The target is a MarR family transcriptional regulator from Pseudomonadota.

Target sequence: MGASPAQNEDNEQDLRLLDEQLCFSLYTATHRIIRAYRPLLEPLGLTYVQYLVMLVLWEKAPRSVGELGSELHLDSGTLTPLLKRMEQAGLVVRERDSEDERRVLISVTDEGLDLQHKSSEIHEAMLCQVELTRPEALALRERIMALADTLRQA

Starting minibinder sequence: SVSEEELERIEKRFYRVPYGVALLDDDIPFLKTEEEKEEWRRKAEELRKALEEFYNYLMRVAKEKGNIYVYLLGVVVYAMLVVLGELEKEVN

Structure prediction before any mutation:
């Protein structure tokens, strides 16, 4: 936040160029990280987005479709076909909530729970591929979140 | 300036777009028939149109309001369009 009024246009142009490079680099890294999960998840019968659903459910289940959507930033129109495929694969069960028939609750089957112990192995394999230790990955995550917060308030 | 209500709408929509690309990407290994590939292409075209509309909206808001945060969100949406194009080439 050290830019002076006398230097605003030069600083703004420099910031735009740097920000464009950072954003491109961050999205490129994001896409490549997502693709790197594919060979780790394929033996488990999971796509990347299905894996994210399982992570939420392993933390706490049952969850409504609405609660899953809030956690994953997905609407029910997108989630419902995904969850039907996961149910057909034997990983989750979809049931109407007996207390509110407008809600569908998602729980994890025994087969879906059996996959949970693999999640730490997947996490460690990803850290190895990106050549980060666990503390380094945490610090990077914190720095990225701090950057996002700073930019939102600018 | 961009109102907090408008920023919240922008961010809610923005958080969903990477999942659109990820879902299409996830489907690629399972496309076996030409009919399945054509359905995938239809979904990809729908996503492309939505991303282009969102990109144009974000760029307009960023320019009109002088908001660098909204501008940067637009740059990320543009990068998603680039990735979507790469996926379309893979399915061809």
């Amino acid at each position: 936040m050290g830019a002076s009024p006398a230097q605003n246009e030069d600083n703004e142009q420099d910031l735009r160029l740097l920000d464009e490079q950072l954003c491109f680099s961050l999205y490129t890294a994001t896409h490549r990280i997502i693709r790197a999960y594919r060979p780790l998840l394929e033996p488990l019968g999971l796509t990347y987005v299905q894996y994210l659903v399982m992570l939420v459910l392993w933390e706490k289940a049952p969850r409504s479709v609405g609660e899953l959507g809030s956690e994953l930033h997905l609407d029910s129109g997108t989630l419902t076909p995904l969850l039907k495929r996961m149910e057909q694969a034997g990983l989750v069960v979809r049931e109407r909530d007996s207390e509110d028939e407008r809600r569908v609750l998602i729980s994890v089957t025994d087969e879906g729970l059996d996959l949970q112990h693999k999640s730490s192995e997947i996490h460690e394999a990803m850290l190895c591929q990106v050549e980060l230790t666990r503390p380094e990955a945490l610090a990077l995550r914190e720095r990225i979140m701090a950057l996002a917060d700073t930019l939102r308030q600018a | 300036s961009v109102s907090e209500e408008e920023l919240e709408r922008i961010e809610k929509r923005f958080y969903r777009v990477p999942y659109g690309v990820a879902l299409l990407d996830d489907d690629i290994p399972f496309l076996k028939t030409e009919e399945e590939k054509e359905e995938w292409r239809r979904k990809a075209e729908e996503l492309r149109k939505a991303l282009e509309e969102f990109y144009n909206y974000l760029m307009r808001v960023a320019k009109e309001k002088g908001n660098i945060y909204v501008y940067l969100l637009g740059v990320v949406v543009y990068a998603m369009l680039v990735v979507l194009g790469e996926l379309e080439k893979e399915v061809n």

All structures and effects described here are computational predictions, judged at the binding interface, and none is a measurement.

Trial 1 applies E11Y+Y19M to the starting design, the first baseline. Both sites lie in the binder's first helix. Glu11 forms a salt bridge with target Arg152, while Tyr19 rests against the target's Val49, Leu52, Leu72 and Leu74 and hydrogen-bonds to the backbone of that Leu72. The predicted effect is neutral, so the baseline stays. Tyr11 finds no steady partner, and binder Glu4 also loses its bridge to Arg152. Met19 keeps Val49 and Leu74, and binder Phe30 gains target Thr47. Methionine may preserve enough nonpolar contact to compensate.

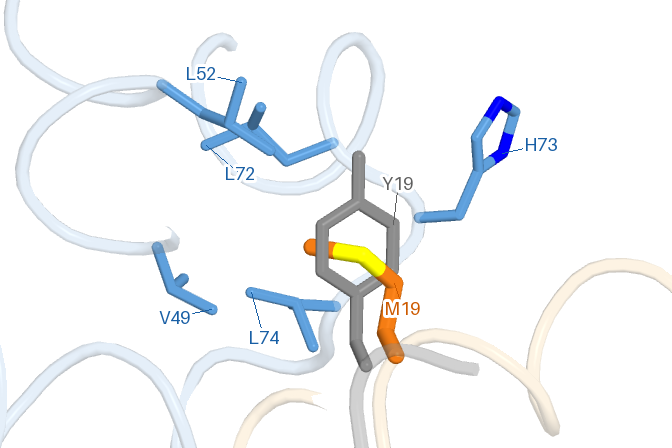
Y19M beside target Val49, Leu52, Leu72, His73 and Leu74, with the old side chain in gray, the new one in orange and target residues in blue. Throughout, dashed lines are the polar contacts of just the one model drawn; the text counts only contacts that most of the models share.

Trial 2 makes Y15W+E90F. Binder Tyr15 leans on target His73, and Glu90, in the binder's third helix, pairs with target Arg35. The predicted effect is strongly negative. The binder can no longer be placed reliably, leaving no new contacts to read. Phenylalanine cannot form a salt bridge and tryptophan may be too bulky beside His73, but either mutation could be responsible.

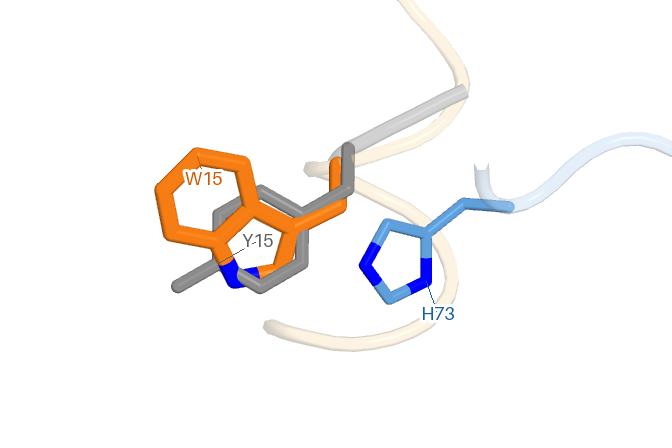
Y15W next to target His73.

Trial 3 combines D25L+E90K. Binder Asp25 forms salt bridges with target Arg35 and Arg38, and its backbone hydrogen-bonds to Arg38. Binder Glu90 shares Arg35. Here the predicted effect is large and negative, and the model settles on no convincing arrangement. Removing acids from an arginine-rich patch while adding a positive lysine probably turns attraction into repulsion.

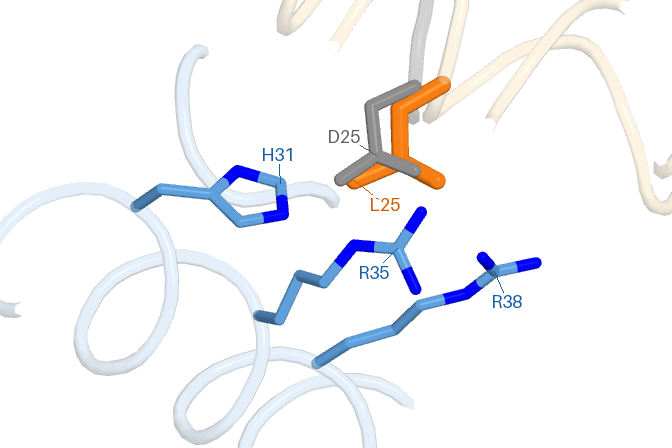
D25L among target His31, Arg35 and Arg38.

Trial 4 is the single mutation P29E, at a first-helix proline that touches target Arg38. Its predicted effect is negative, and the binder's placement becomes uncertain. An acid near an arginine looks attractive on paper, but proline also restricts the backbone. Its ring may supply a local shape, or a snug contact, that glutamate cannot reproduce.

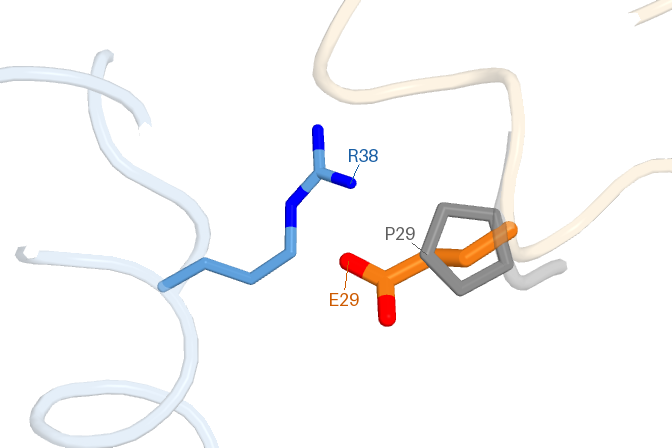
P29E beside target Arg38.

In trial 5, Y69G+E90H changes both ends of the binder's third helix. Tyr69 lies against target Leu151 and Arg152, and Glu90 bridges to target Arg35. The pair has a negative predicted effect, with no dependable model of the complex. Glycine removes the aromatic surface and tends to loosen helices, while histidine lacks the negative charge. Either loss could matter.

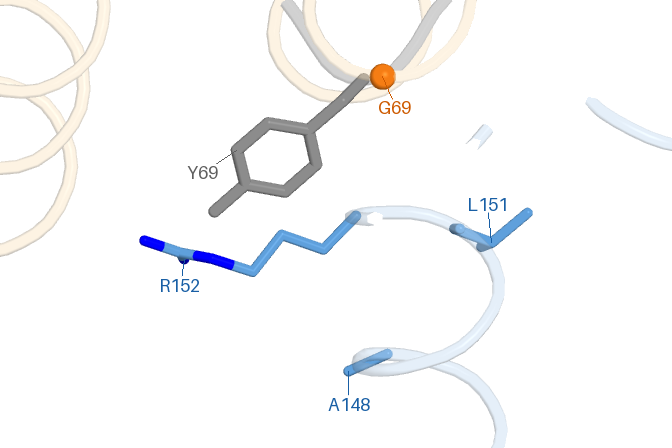
Y69G near target Ala148, Leu151 and Arg152.

Trial 6 tests E8V+P29A. Binder Glu8 has no steady target contact, whereas Pro29 meets target Arg38. The predicted effect comes out negative, and how the binder sits is unclear. Since replacing Pro29 alone was already unfavorable, losing the proline is the likelier cause, although Val8 may contribute.

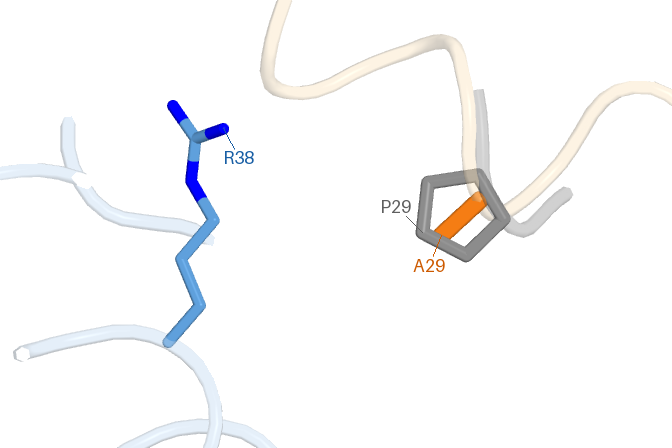
P29A beside target Arg38.

Trial 7 introduces Y69H+A79G in the binder's third helix, where Tyr69 covers target Leu151 and Arg152 and Ala79 sits against target Tyr27. A strongly negative effect is predicted, without a trustworthy binding geometry. Histidine offers less nonpolar surface than tyrosine. A mid-helix glycine may both weaken the helix and leave a gap over Tyr27, but the two changes cannot be separated.

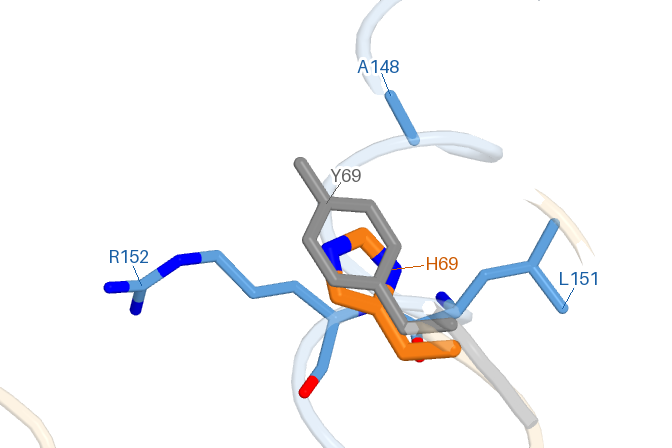
Y69H near target Ala148, Leu151 and Arg152.

Trial 8 shortens a binder acid with E8D, at a position lacking a steady target partner. The predicted effect is negligible, and the mutation is not kept. Asp8 does form a salt bridge with target Arg152. That arginine already pairs with binder Glu4 and Glu11, so another acid probably has little to add.

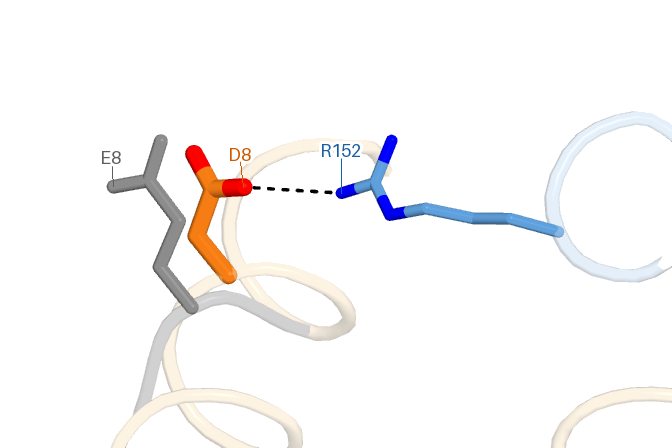
E8D beside target Arg152.

Trial 9 brings together D26Q+L72D. Binder Asp26 hydrogen-bonds to target Thr47 and to the backbone of Tyr48 and Val49. Binder Leu72, in the third helix, nestles against target Asp19, Cys23 and Leu151. The predicted effect is sharply negative, and no reliable complex emerges. Aspartate is well suited to accepting backbone hydrogen bonds at the start of a helix, a role the longer, neutral glutamine may fill poorly. The new Asp72 would also put a charge in a partly nonpolar spot beside the target's own Asp19.

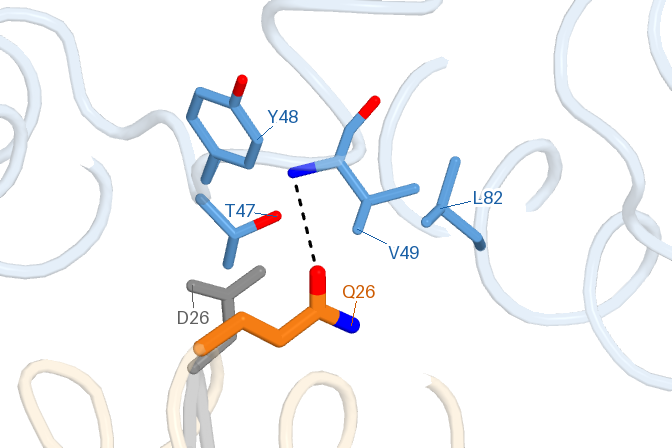
D26Q near target Thr47, Tyr48, Val49 and Leu82.

Trial 10 tries E8L+E11R. Of these binder glutamates, only Glu11 has a steady partner, target Arg152. The predicted effect is essentially nil. Neither new side chain holds a target contact, binder Glu4 and Tyr69 lose Arg152, and Asp25 no longer nestles against target Arg35. That even a charge reversal is tolerated suggests the salt bridges to Arg152 contribute little.

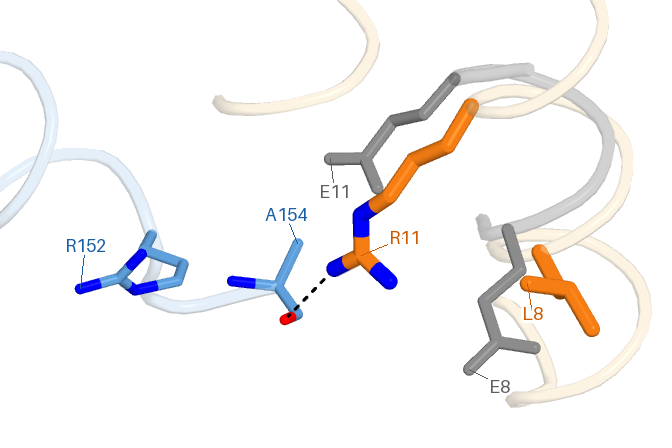
E11R and E8L near target Arg152 and Ala154.

Trial 11 uses Y69Q+V83N. Binder Tyr69 contacts target Leu151 and Arg152, and Val83, further along the third helix, contacts target Tyr27 and His31. This has a large negative predicted effect and leaves the binder's position unresolved. Both mutations replace nonpolar surface with polar amides, which likely pay a price for leaving water without finding good hydrogen-bond partners.

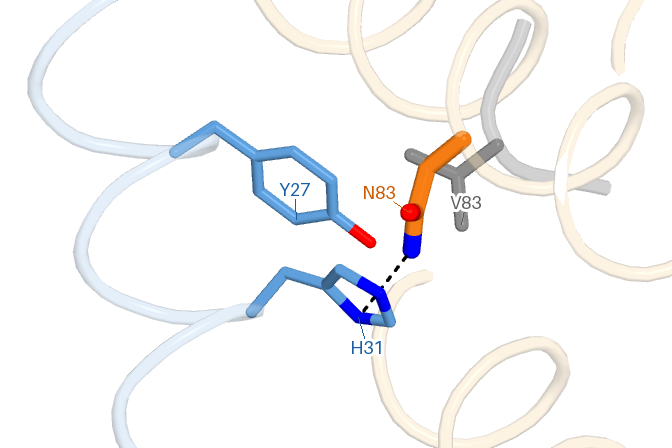
V83N beside target Tyr27 and His31.

Trial 12 makes D25E+M80Q. Binder Asp25 engages target Arg35 and Arg38, and Met80 lies on target Tyr27. The predicted effect is negative, with the complex too uncertain to inspect. Glutamate preserves the charge but lengthens its reach, which may misalign the salt bridges. Alternatively, glutamine may be too polar for the face of Tyr27.

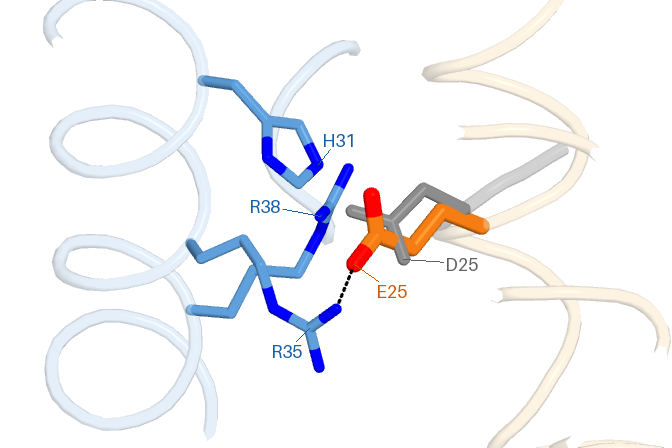
D25E among target His31, Arg35 and Arg38.

Trial 13 is A22V, at a first-helix alanine that only grazes target Val49. The predicted effect is positive, and this design becomes the baseline. Val22 reaches the target's Ile34, Tyr48 and Val49. The added methyl groups appear to fill nonpolar space that alanine left empty, and because the mutation comes alone, the gain can be assigned to it.

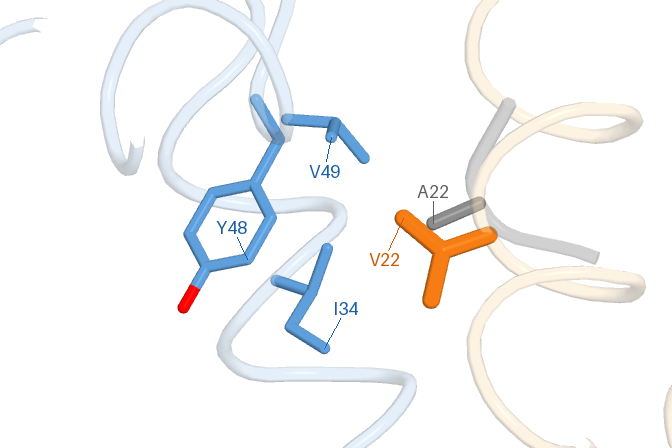
A22V among target Ile34, Tyr48 and Val49.

Trial 14 adds K63E+Y71R to that baseline. Lys63, in the binder's second helix, has no steady target contact, while Tyr71 in the third touches and hydrogen-bonds to target Glu20. A positive effect is predicted, and both mutations are carried forward. Arg71 forms a salt bridge with Glu20, and Glu63 stays out of contact. The charge pairing is a plausible reason, though Glu63 could help indirectly, through the binder's fold or overall charge.

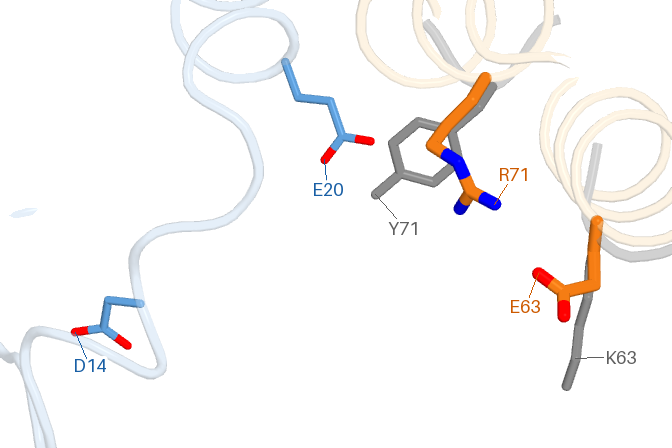
Y71R and K63E, shown with target Asp14 and Glu20.

Trial 15 tests Y15E+V75P. Binder Tyr15 rests on target His73, and in this baseline Val75 meets target Glu20 and Phe24. The predicted effect is negative, so both are dropped. Glu15 only brushes His73, and Pro75 keeps Glu20 but loses Phe24. Thinner contact at both sites may explain the result, as may the strain of a proline inside the third helix.

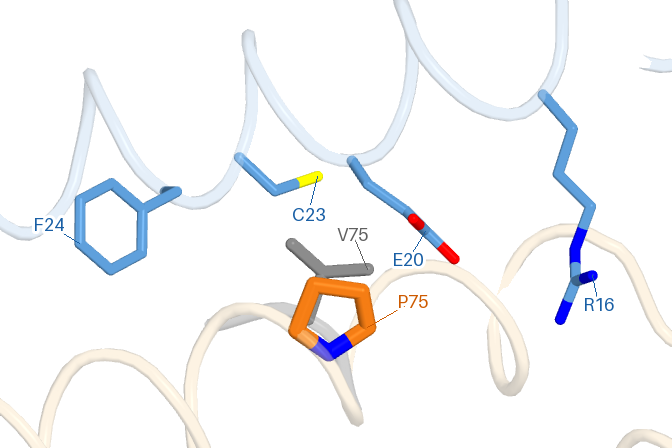
V75P near target Arg16, Glu20, Cys23 and Phe24.

Trial 16 makes Y19H alone. Binder Tyr19 now touches the target's Val49, Leu72 and Leu74 and hydrogen-bonds to the Leu72 backbone. For this swap the predicted effect is negative. His19 retains the hydrogen bond and Leu74 and picks up target His73, but no longer lies against Val49 or Leu72. Methionine, by contrast, kept Val49 without the hydrogen bond in a neutral trial. Together these suggest that filling the nonpolar pocket matters more than that bond.

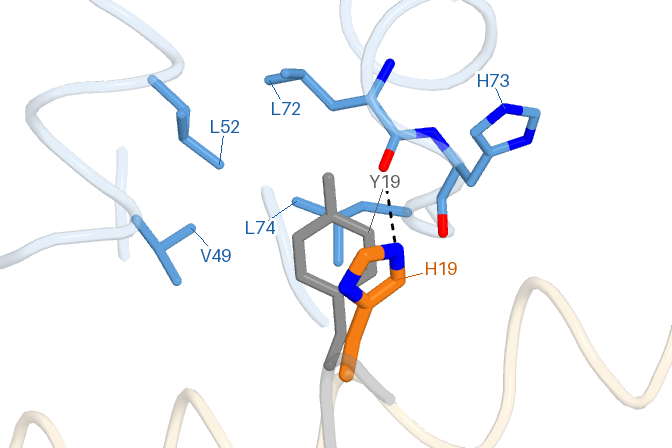
Y19H among target Val49, Leu52, Leu72, His73 and Leu74.

Trial 17 pairs P18F+Y19W. Binder Pro18 has no steady target contact, and Tyr19 occupies the pocket just described. The predicted effect is positive, making this the new baseline. Phe18 reaches target Tyr27 and Thr30. Trp19 contacts the target's Val49, Leu52 and Leu74 and hydrogen-bonds to the backbone of its Leu72 and His73. Binder Arg16 gains a salt bridge with target Asp75, while Val22 loses Val49. The larger rings probably bury more nonpolar surface, though neither mutation can take the credit alone.

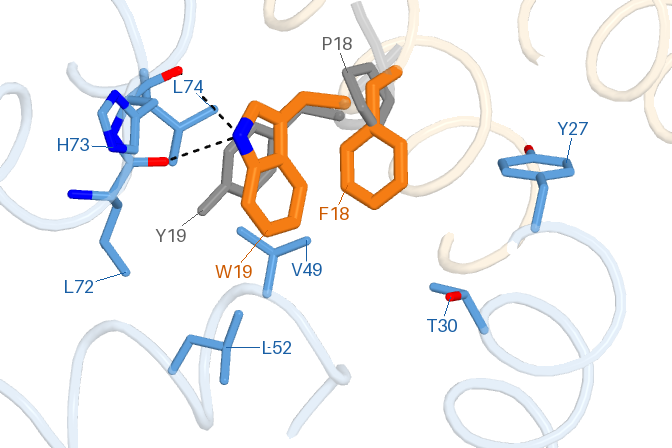
Y19W and P18F with target Tyr27, Thr30, Val49, Leu52, Leu72, His73 and Leu74.

Trial 18 applies Y69M+V75K. Binder Tyr69 lies against target Leu151 and Arg152, and Val75 against target Glu20 and Phe24. The predicted effect is negative, and the baseline stands. Met69 keeps only Leu151, and binder Glu4, Leu7 and Glu11 also lose Arg152. Lys75 bridges to Glu20 but gives up Phe24, as proline did, while binder Asp27 gains a bridge to target Arg85. The new charge pairs apparently fail to make up for the lost close contacts.

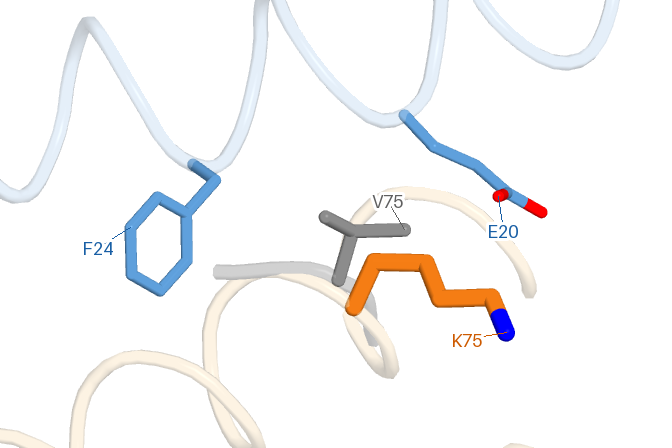
V75K beside target Glu20 and Phe24.

The best design overall is that of trial 17, carrying P18F+Y19W+A22V+K63E+Y71R. Its predicted effect relative to the start is strongly positive, and its interface is modelled with confidence.

Final sequence: SVSEEELERIEKRFYRVFWGVVLLDDDIPFLKTEEEKEEWRRKAEELRKALEEFYNYLMRVAEEKGNIYVRLLGVVVYAMLVVLGELEKEVN

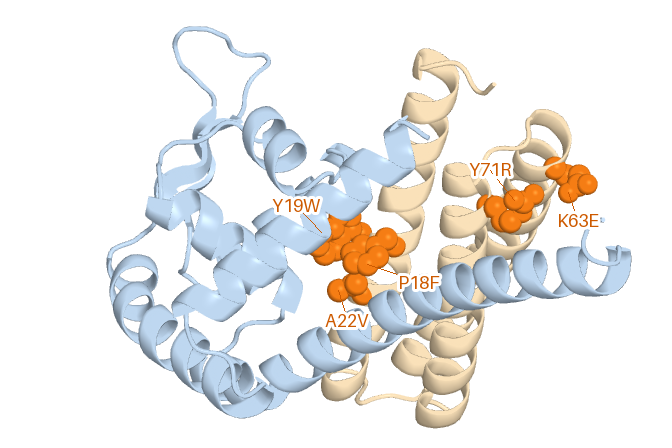
The final complex, with the target in pale blue, the binder in pale orange and the side chains that differ from the start as orange spheres.

The predictions favor a binder whose first helix fills the target's nonpolar surfaces. That means a large hydrophobic side chain at binder position 19, such as tryptophan, for target Val49, Leu52 and Leu74, an aromatic ring at 18 for Tyr27 and Thr30, and valine at 22 for Ile34. Nearby, they favor keeping binder Tyr15 on target His73 and Pro29 on Arg38. Along the third helix, they favor Tyr69 and the nonpolar Leu72, Val75, Ala79, Met80 and Val83, which cover target Leu151, Cys23, Phe24, Tyr27 and His31. Support for most of these residues comes from paired mutations, so their individual importance is uncertain.

With the same caution, the preferred polar groups are acids at binder positions 25 and 90, facing the target's Arg35 and Arg38, and aspartate at 26 for target Thr47 and the adjoining backbone. Arginine at binder position 71 is less clear-cut: it first paired with target Glu20, but in the final model it lacks that bridge and sits near the like-charged target Arg16. Binder positions 8 and 11 appear tolerant, and extra charge pairing with target Arg152 brings no predicted gain. The changes to avoid are glycine or proline in the third helix's binding face, polar replacements for nonpolar contacts, and removal of the acids around target Arg35 and Arg38.